Target, pyridoxamine 5'-phosphate oxidase N-terminal domain-containing protein from Acidimicrobiales: MFVIPIPESHVALVSKPHGCIISTTTPSGLIQSTAMWFLYDDGKIKFSLIGHRKKFRNLEANPACTFFLMNPTNMSNVIEVRGTASIEPDADRAFVTKVRAQYGADGPPSDGPDDHRYIVTIDPARINTIPR

Starting minibinder: SESFELANGVTVEAYEEDGVPKLTFTRGDRKLTIEFEFKKDLKKFIEMLKAQRFAAAEWFIRLTS

All structures and binding changes described here are computational predictions, not experimental observations.

## Trial 1

Problem: The starting binder is the reference until a better design replaces it. Its Ile34, on strand 4, rests against target Ile21 and Ala35, while its Phe54, in helix 2, has no stable contact. How do p.Ile34Leu and p.Phe54Asp fare?

Solution: The calculation disfavors the pair and finds no reliable binding mode. Leucine may suit the strand less than beta-branched isoleucine does, but either edit could be responsible.

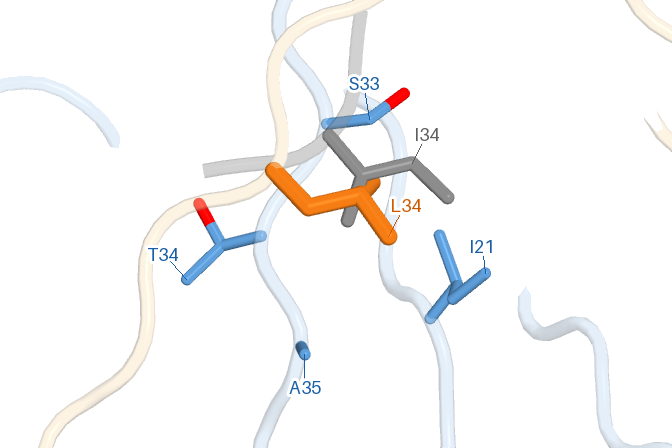
The edit p.Ile34Leu, with the old side chain gray, the new one orange, and target residues, including Ile21 and Ala35, blue. These views use one predicted model apiece and draw its polar contacts as dashes; the text follows the consensus of the predictions, so the two can differ.

## Trial 2

Problem: Binder loop residue Phe38 has no consistent target partner. What does p.Phe38Arg do?

Solution: It is neither favored nor disfavored, so the reference stays. Arginine only grazes target Trp37, and binder Ile34 gains contact with target Thr34. The loop probably contributes little in this design.

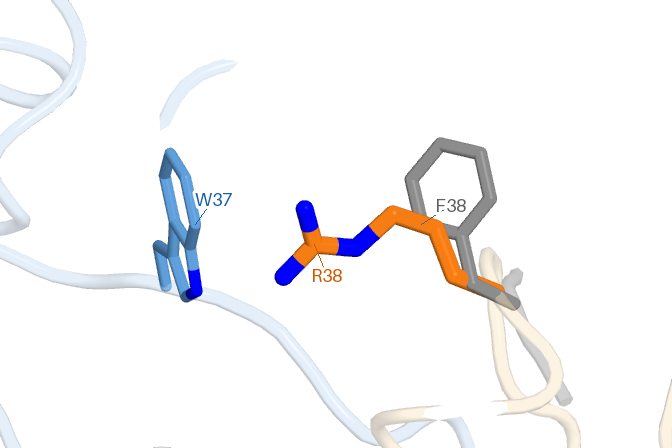
The edit p.Phe38Arg beside target Trp37.

## Trial 3

Problem: On binder strand 4, Glu35 hydrogen-bonds to target Gln32 and pairs backbones with target Ser33 and Ala35. Binder Ala56, in helix 2, touches target Met75. What follows from p.Glu35Gln with p.Ala56Glu?

Solution: The calculation strongly disfavors them, leaving the binder's placement uncertain. Glutamate may crowd the nonpolar methionine, or glutamine may alter the hydrogen bond.

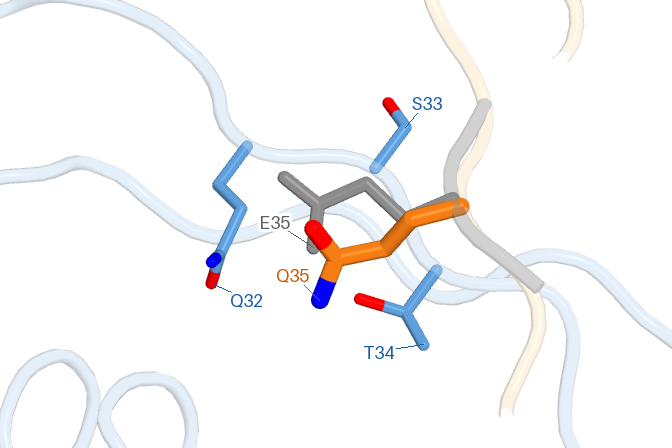
The edit p.Glu35Gln with target Gln32, Ser33 and Thr34.

## Trial 4

Problem: Binder Leu42, in helix 1, lacks a steady contact, while Arg62, in helix 2, lies against target Ile130. How do p.Leu42Arg and p.Arg62Tyr compare with the reference?

Solution: The calculation has no real preference, and neither edit is kept. Arg42 stays unengaged and Tyr62 meets target Phe68, perhaps trading one modest contact for another.

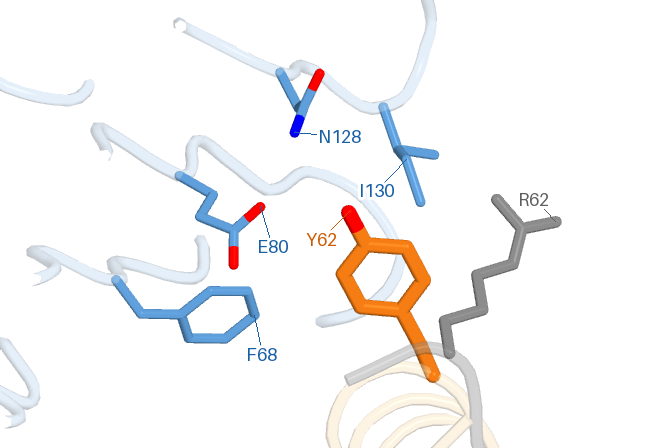
The edit p.Arg62Tyr near target Phe68, Glu80 and Ile130.

## Trial 5

Problem: Binder Leu49, in helix 1, contacts target Met75, and binder Arg62 contacts target Ile130. What happens with p.Leu49Ser and p.Arg62Gly?

Solution: They are heavily disfavored, and no dependable complex emerges. Serine offers less hydrophobic surface and glycine tends to loosen helices, so both are plausible causes.

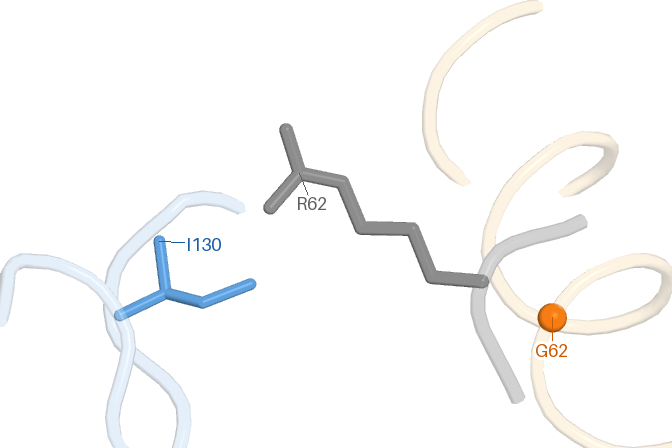
The edit p.Arg62Gly beside target Ile130.

## Trial 6

Problem: Binder Ile34 sits against target Ile21 and Ala35. What is the effect of p.Ile34Phe alone?

Solution: The calculation disfavors it by a wide margin and cannot place the binder confidently. The ring is probably too bulky for the space where the two proteins' strands meet.

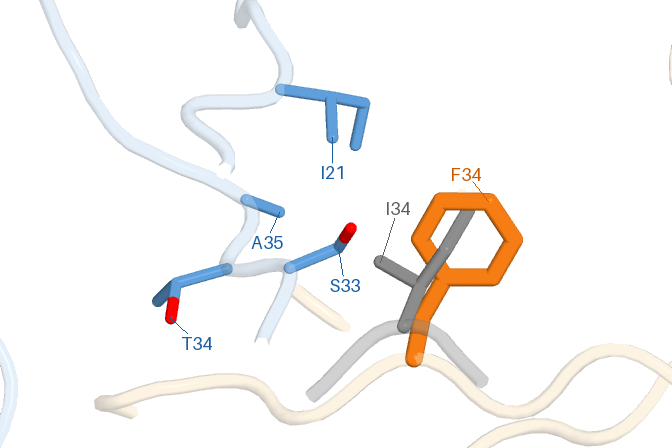
The edit p.Ile34Phe with target Ile21 and Ala35.

## Trial 7

Problem: Binder Leu32, on strand 4, brushes target Ser33, and binder Phe45, in helix 1, leans on target Met70. How do p.Leu32Arg and p.Phe45Lys fare?

Solution: This pair is strongly disfavored, with no trustworthy binding mode. Placing a charge against methionine may be costly, although the strand edit could also contribute.

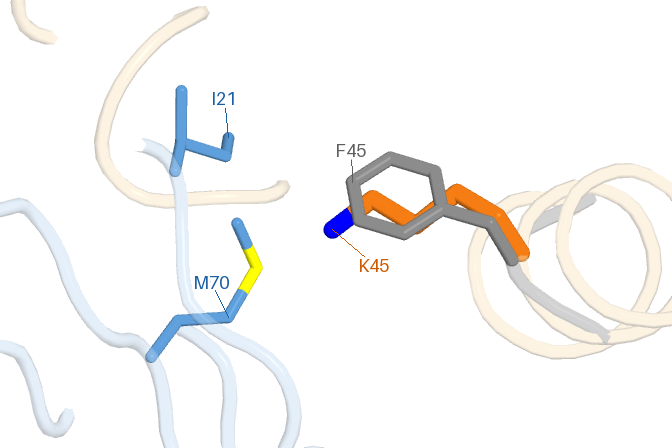
The edit p.Phe45Lys, overlaid on the reference pose, near target Ile21 and Met70.

## Trial 8

Problem: Binder loop residue Gln52 hydrogen-bonds to the backbone of target Pro72, Asn74 and Met75 and touches target Thr73 and Met75. Binder Thr33, on strand 4, skims target Ser33. What comes of p.Thr33Gln with p.Gln52Phe?

Solution: The calculation sharply disfavors them, and the interface becomes uncertain. A phenyl ring cannot make glutamine's hydrogen bonds, a likely cause that this pair does not isolate.

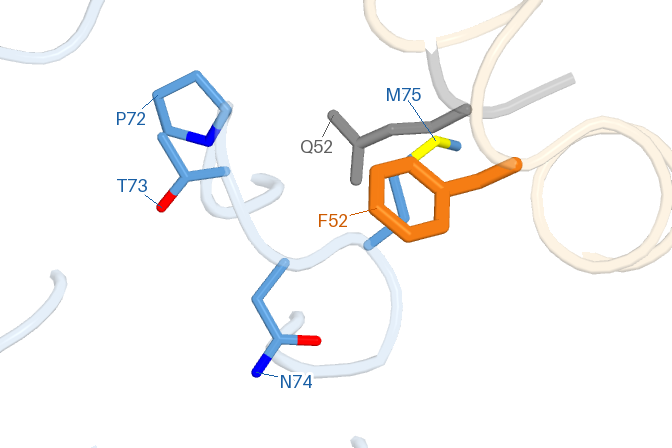
The edit p.Gln52Phe beside target Pro72 through Met75.

## Trial 9

Problem: What does p.Ile34Tyr do where the binder's isoleucine meets target Ile21 and Ala35?

Solution: Like phenylalanine, tyrosine is strongly disfavored and yields no reliable complex. With or without a hydroxyl, an aromatic ring seems a poor fit here.

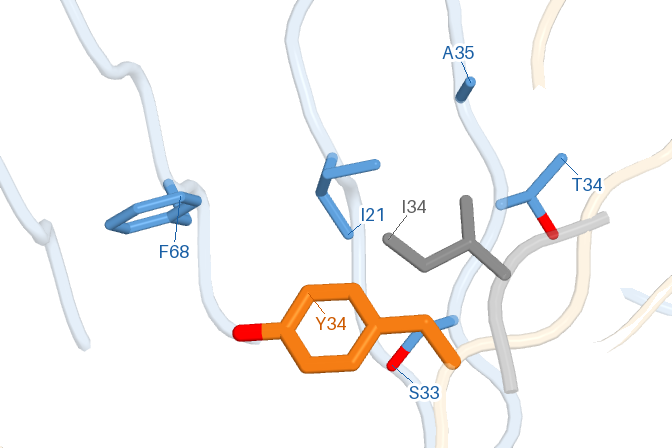
The edit p.Ile34Tyr near target Ile21, Ala35 and Phe68.

## Trial 10

Problem: Binder Gln52 bonds to the backbone of the target's Pro72–Met75 loop, and binder Arg62 touches target Ile130. How do p.Gln52Met and p.Arg62Asn fare?

Solution: The calculation greatly disfavors the combination and settles on no clear placement. Methionine is near glutamine in size but lacks its amide, again suggesting that the hydrogen bonds matter. Asn62 may share the blame.

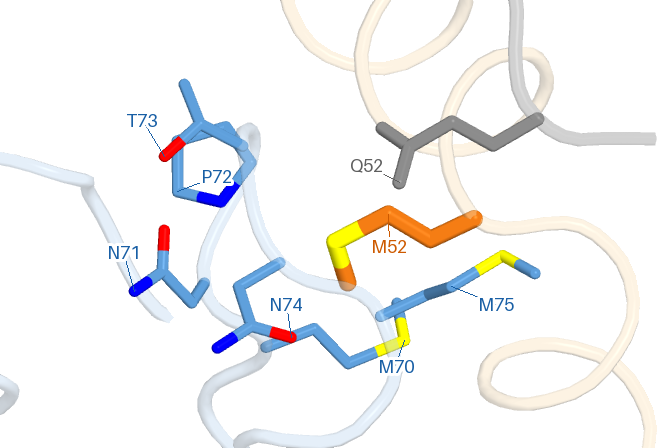
The edit p.Gln52Met beside target Met70 through Met75.

## Trial 11

Problem: On binder strand 4, Ile34 and Phe36 both contact target Ala35, and the isoleucine also reaches target Ile21. What follows from p.Ile34Val and p.Phe36Val?

Solution: Together they are heavily disfavored, and their contacts cannot be assigned confidently. Valine suits strands, but two smaller side chains may leave the interface or the binder's core underfilled.

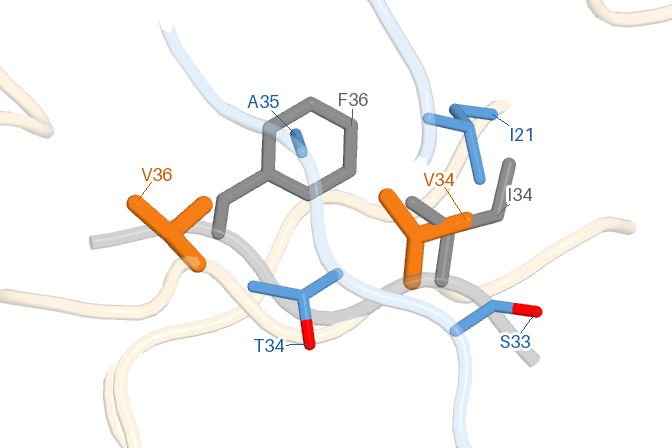
The edits p.Ile34Val and p.Phe36Val with target Ile21 and Ala35.

## Trial 12

Problem: Binder Met48, in helix 1, nestles among target Met70, Pro72 and Met75, while binder Thr33 grazes target Ser33. What happens with p.Thr33His and p.Met48Trp?

Solution: The calculation strongly disfavors this design and gives no convincing complex. Rigid tryptophan may not fit where flexible methionine did, though histidine's share is unknown.

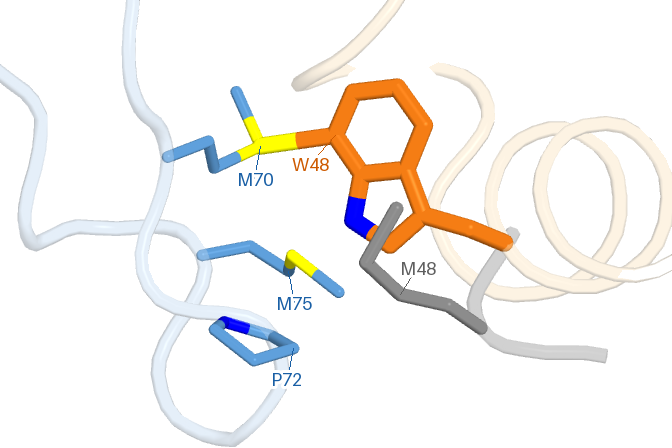
The edit p.Met48Trp among target Met70, Pro72 and Met75.

## Trial 13

Problem: Binder Phe45 and Ala56 touch target Met70 and Met75, respectively. How do p.Phe45Arg and p.Ala56Val compare with the reference?

Solution: They are disfavored by a large margin, with the binding mode unresolved. As in trial 7, a charge at position 45 may clash with nonpolar surroundings, or valine may need too much room.

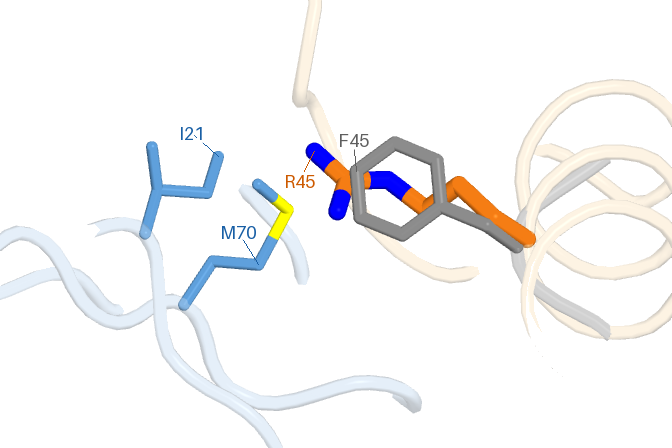
The edit p.Phe45Arg, overlaid on the reference pose, near target Ile21 and Met70.

## Trial 14

Problem: Binder Asp41, in helix 1, has no stable target contact, and binder Arg62 touches target Ile130. What comes of p.Asp41Leu with p.Arg62Tyr?

Solution: The calculation favors the pair, which becomes the reference. Leu41 lies against target Met36 and Trp37, while Tyr62 has no steady partner. Binder Glu37 now pairs backbones with target Ala35, touches target Met36 and hydrogen-bonds to the backbone of target Trp37. Binder Ile34 and Leu63 lose contact with target Ile21 and Phe68, respectively. Leucine plausibly extends the hydrophobic interface, especially as Tyr62 brought no gain in trial 4, but neither edit is tested alone.

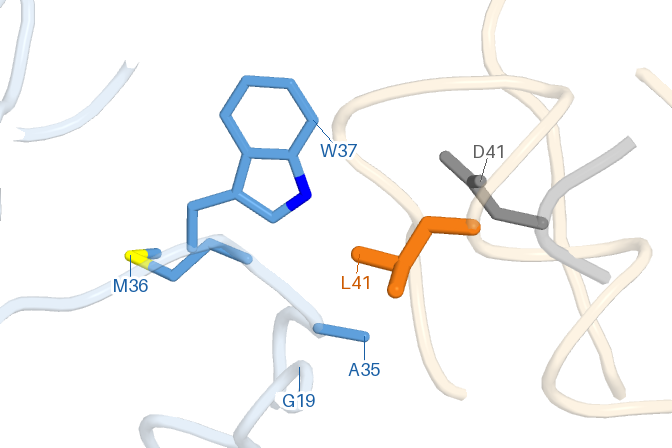
The edit p.Asp41Leu near target Ala35, Met36 and Trp37.

## Trial 15

Problem: Besides pairing backbones with the target strand, binder Glu35 hydrogen-bonds to target Gln32 and touches target Thr34. What does p.Glu35Ile do?

Solution: It is disfavored by the calculation. Isoleucine keeps the pairing and touches both residues but loses the side-chain hydrogen bond, and binder Glu37 loses its bond to target Trp37. A polar side chain probably suits this spot better.

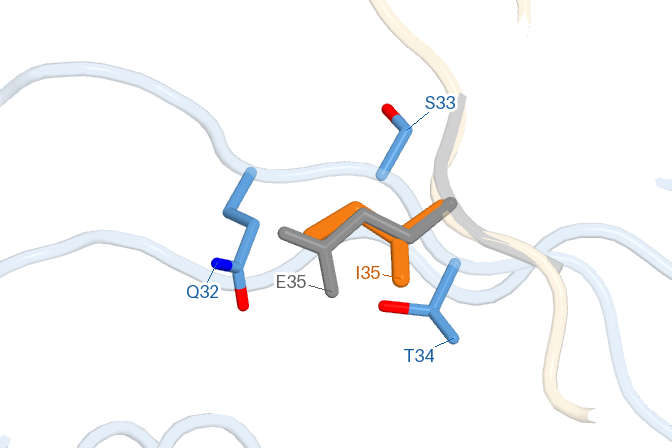
The edit p.Glu35Ile with target Gln32, Ser33 and Thr34.

## Trial 16

Problem: Binder loop residue Glu37 engages target Ala35, Met36 and Trp37. Binder Trp59, in helix 2, covers target Ile21, Phe68, Met70 and Met75. How do p.Glu37Gln and p.Trp59Met fare?

Solution: Favored by the calculation, both edits enter the reference. Gln37 preserves glutamate's contacts, and Met59 keeps all of tryptophan's except target Ile21. Binder Tyr62 now touches target Phe68 and Glu80, hydrogen-bonding to the latter. Slimmer methionine may let the tyrosine settle, or a neutral amide may be easier to bury.

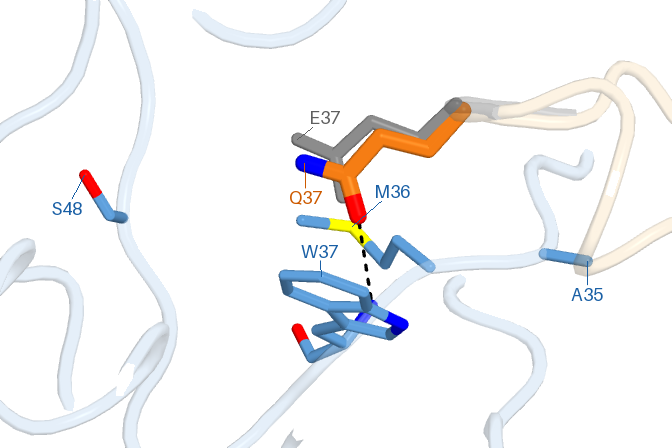
The edit p.Glu37Gln near target Ala35, Met36 and Trp37.

## Trial 17

Problem: Binder Phe54, in helix 2, has no consistent target partner. What is the effect of p.Phe54Glu?

Solution: The calculation favors it, and it joins the reference. Glu54 has no steady partner either, and binder Glu35 loses a salt bridge to target Lys54, so the contacts do not explain the gain.

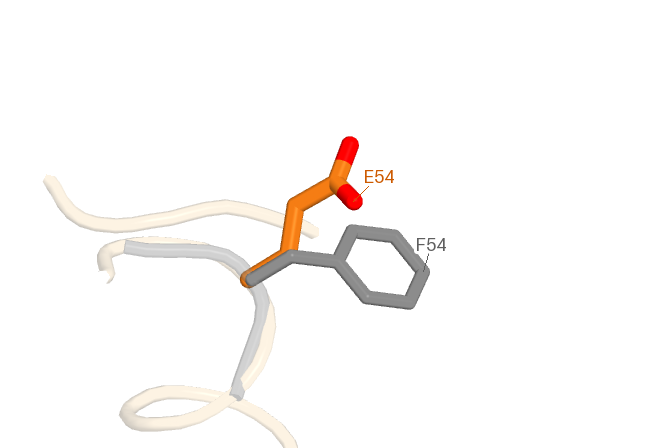
The edit p.Phe54Glu, with no target residue close enough to draw.

## Trial 18

Problem: In the binder's loops, Asp29 makes no stable contact, while Phe38 now rests on target Trp37. What happens with p.Asp29Lys and p.Phe38Arg?

Solution: They are strongly disfavored and not kept. Lys29 stays unengaged, and Arg38 only brushes target Trp37. Binder Gln37 loses its contacts with target Ala35 and Met36, while binder Ile34 trades target Thr34 for Ile21. Although p.Phe38Arg was neutral in trial 2, the ring may matter once this loop is engaged. An effect of Lys29 cannot be excluded.

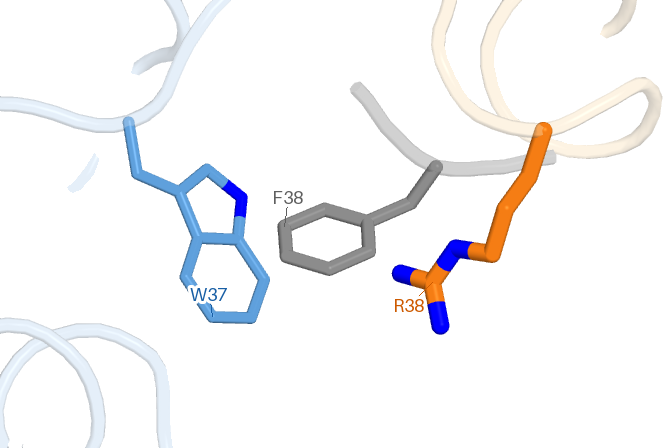
The edit p.Phe38Arg beside target Trp37.

## What the predictions favor

The best design, from trial 17, carries p.Glu37Gln, p.Asp41Leu, p.Phe54Glu, p.Trp59Met and p.Arg62Tyr, and the calculation strongly favors it over the start.

Final sequence: SESFELANGVTVEAYEEDGVPKLTFTRGDRKLTIEFQFKKLLKKFIEMLKAQREAAAEMFIYLTS

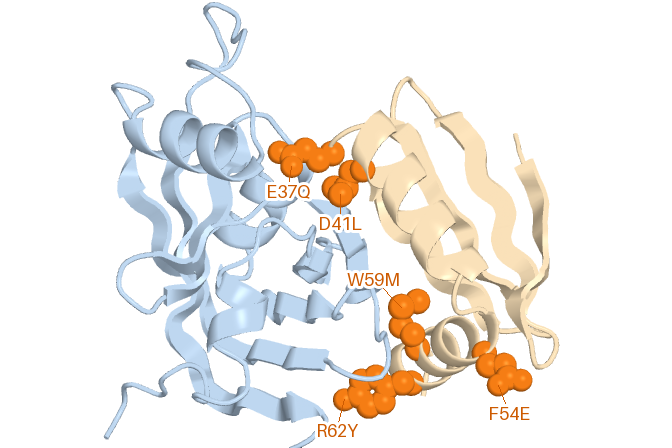
The final complex, with the target pale blue, the binder pale orange and the changed side chains as orange spheres.

The predictions favor a binder strand paired with target Ser33 through Ala35, carrying isoleucine at 34, a hydrogen-bonding side chain at 35 and a large hydrophobic one at 36. Binder Gln37, aromatic Phe38 and nonpolar Leu41 extend this interface to target Met36 and Trp37.

Hydrophobic binder residues at 45, 48, 49, 59 and 63, with small Ala56, cover target Ile21, Phe68, Met70 and Met75. The amide of binder Gln52 holds the backbone of the target's Pro72–Met75 loop. Away from the interface, glutamate is favored over phenylalanine at binder position 54.

The clearest things to avoid in the binder are aromatic rings at 34 and isoleucine at 35. Paired edits also suggest avoiding charges at 45, 56 or an engaged 38, smaller side chains at 34, 36 and 49, extra bulk at 48 or 56, and loss of the amide at 52.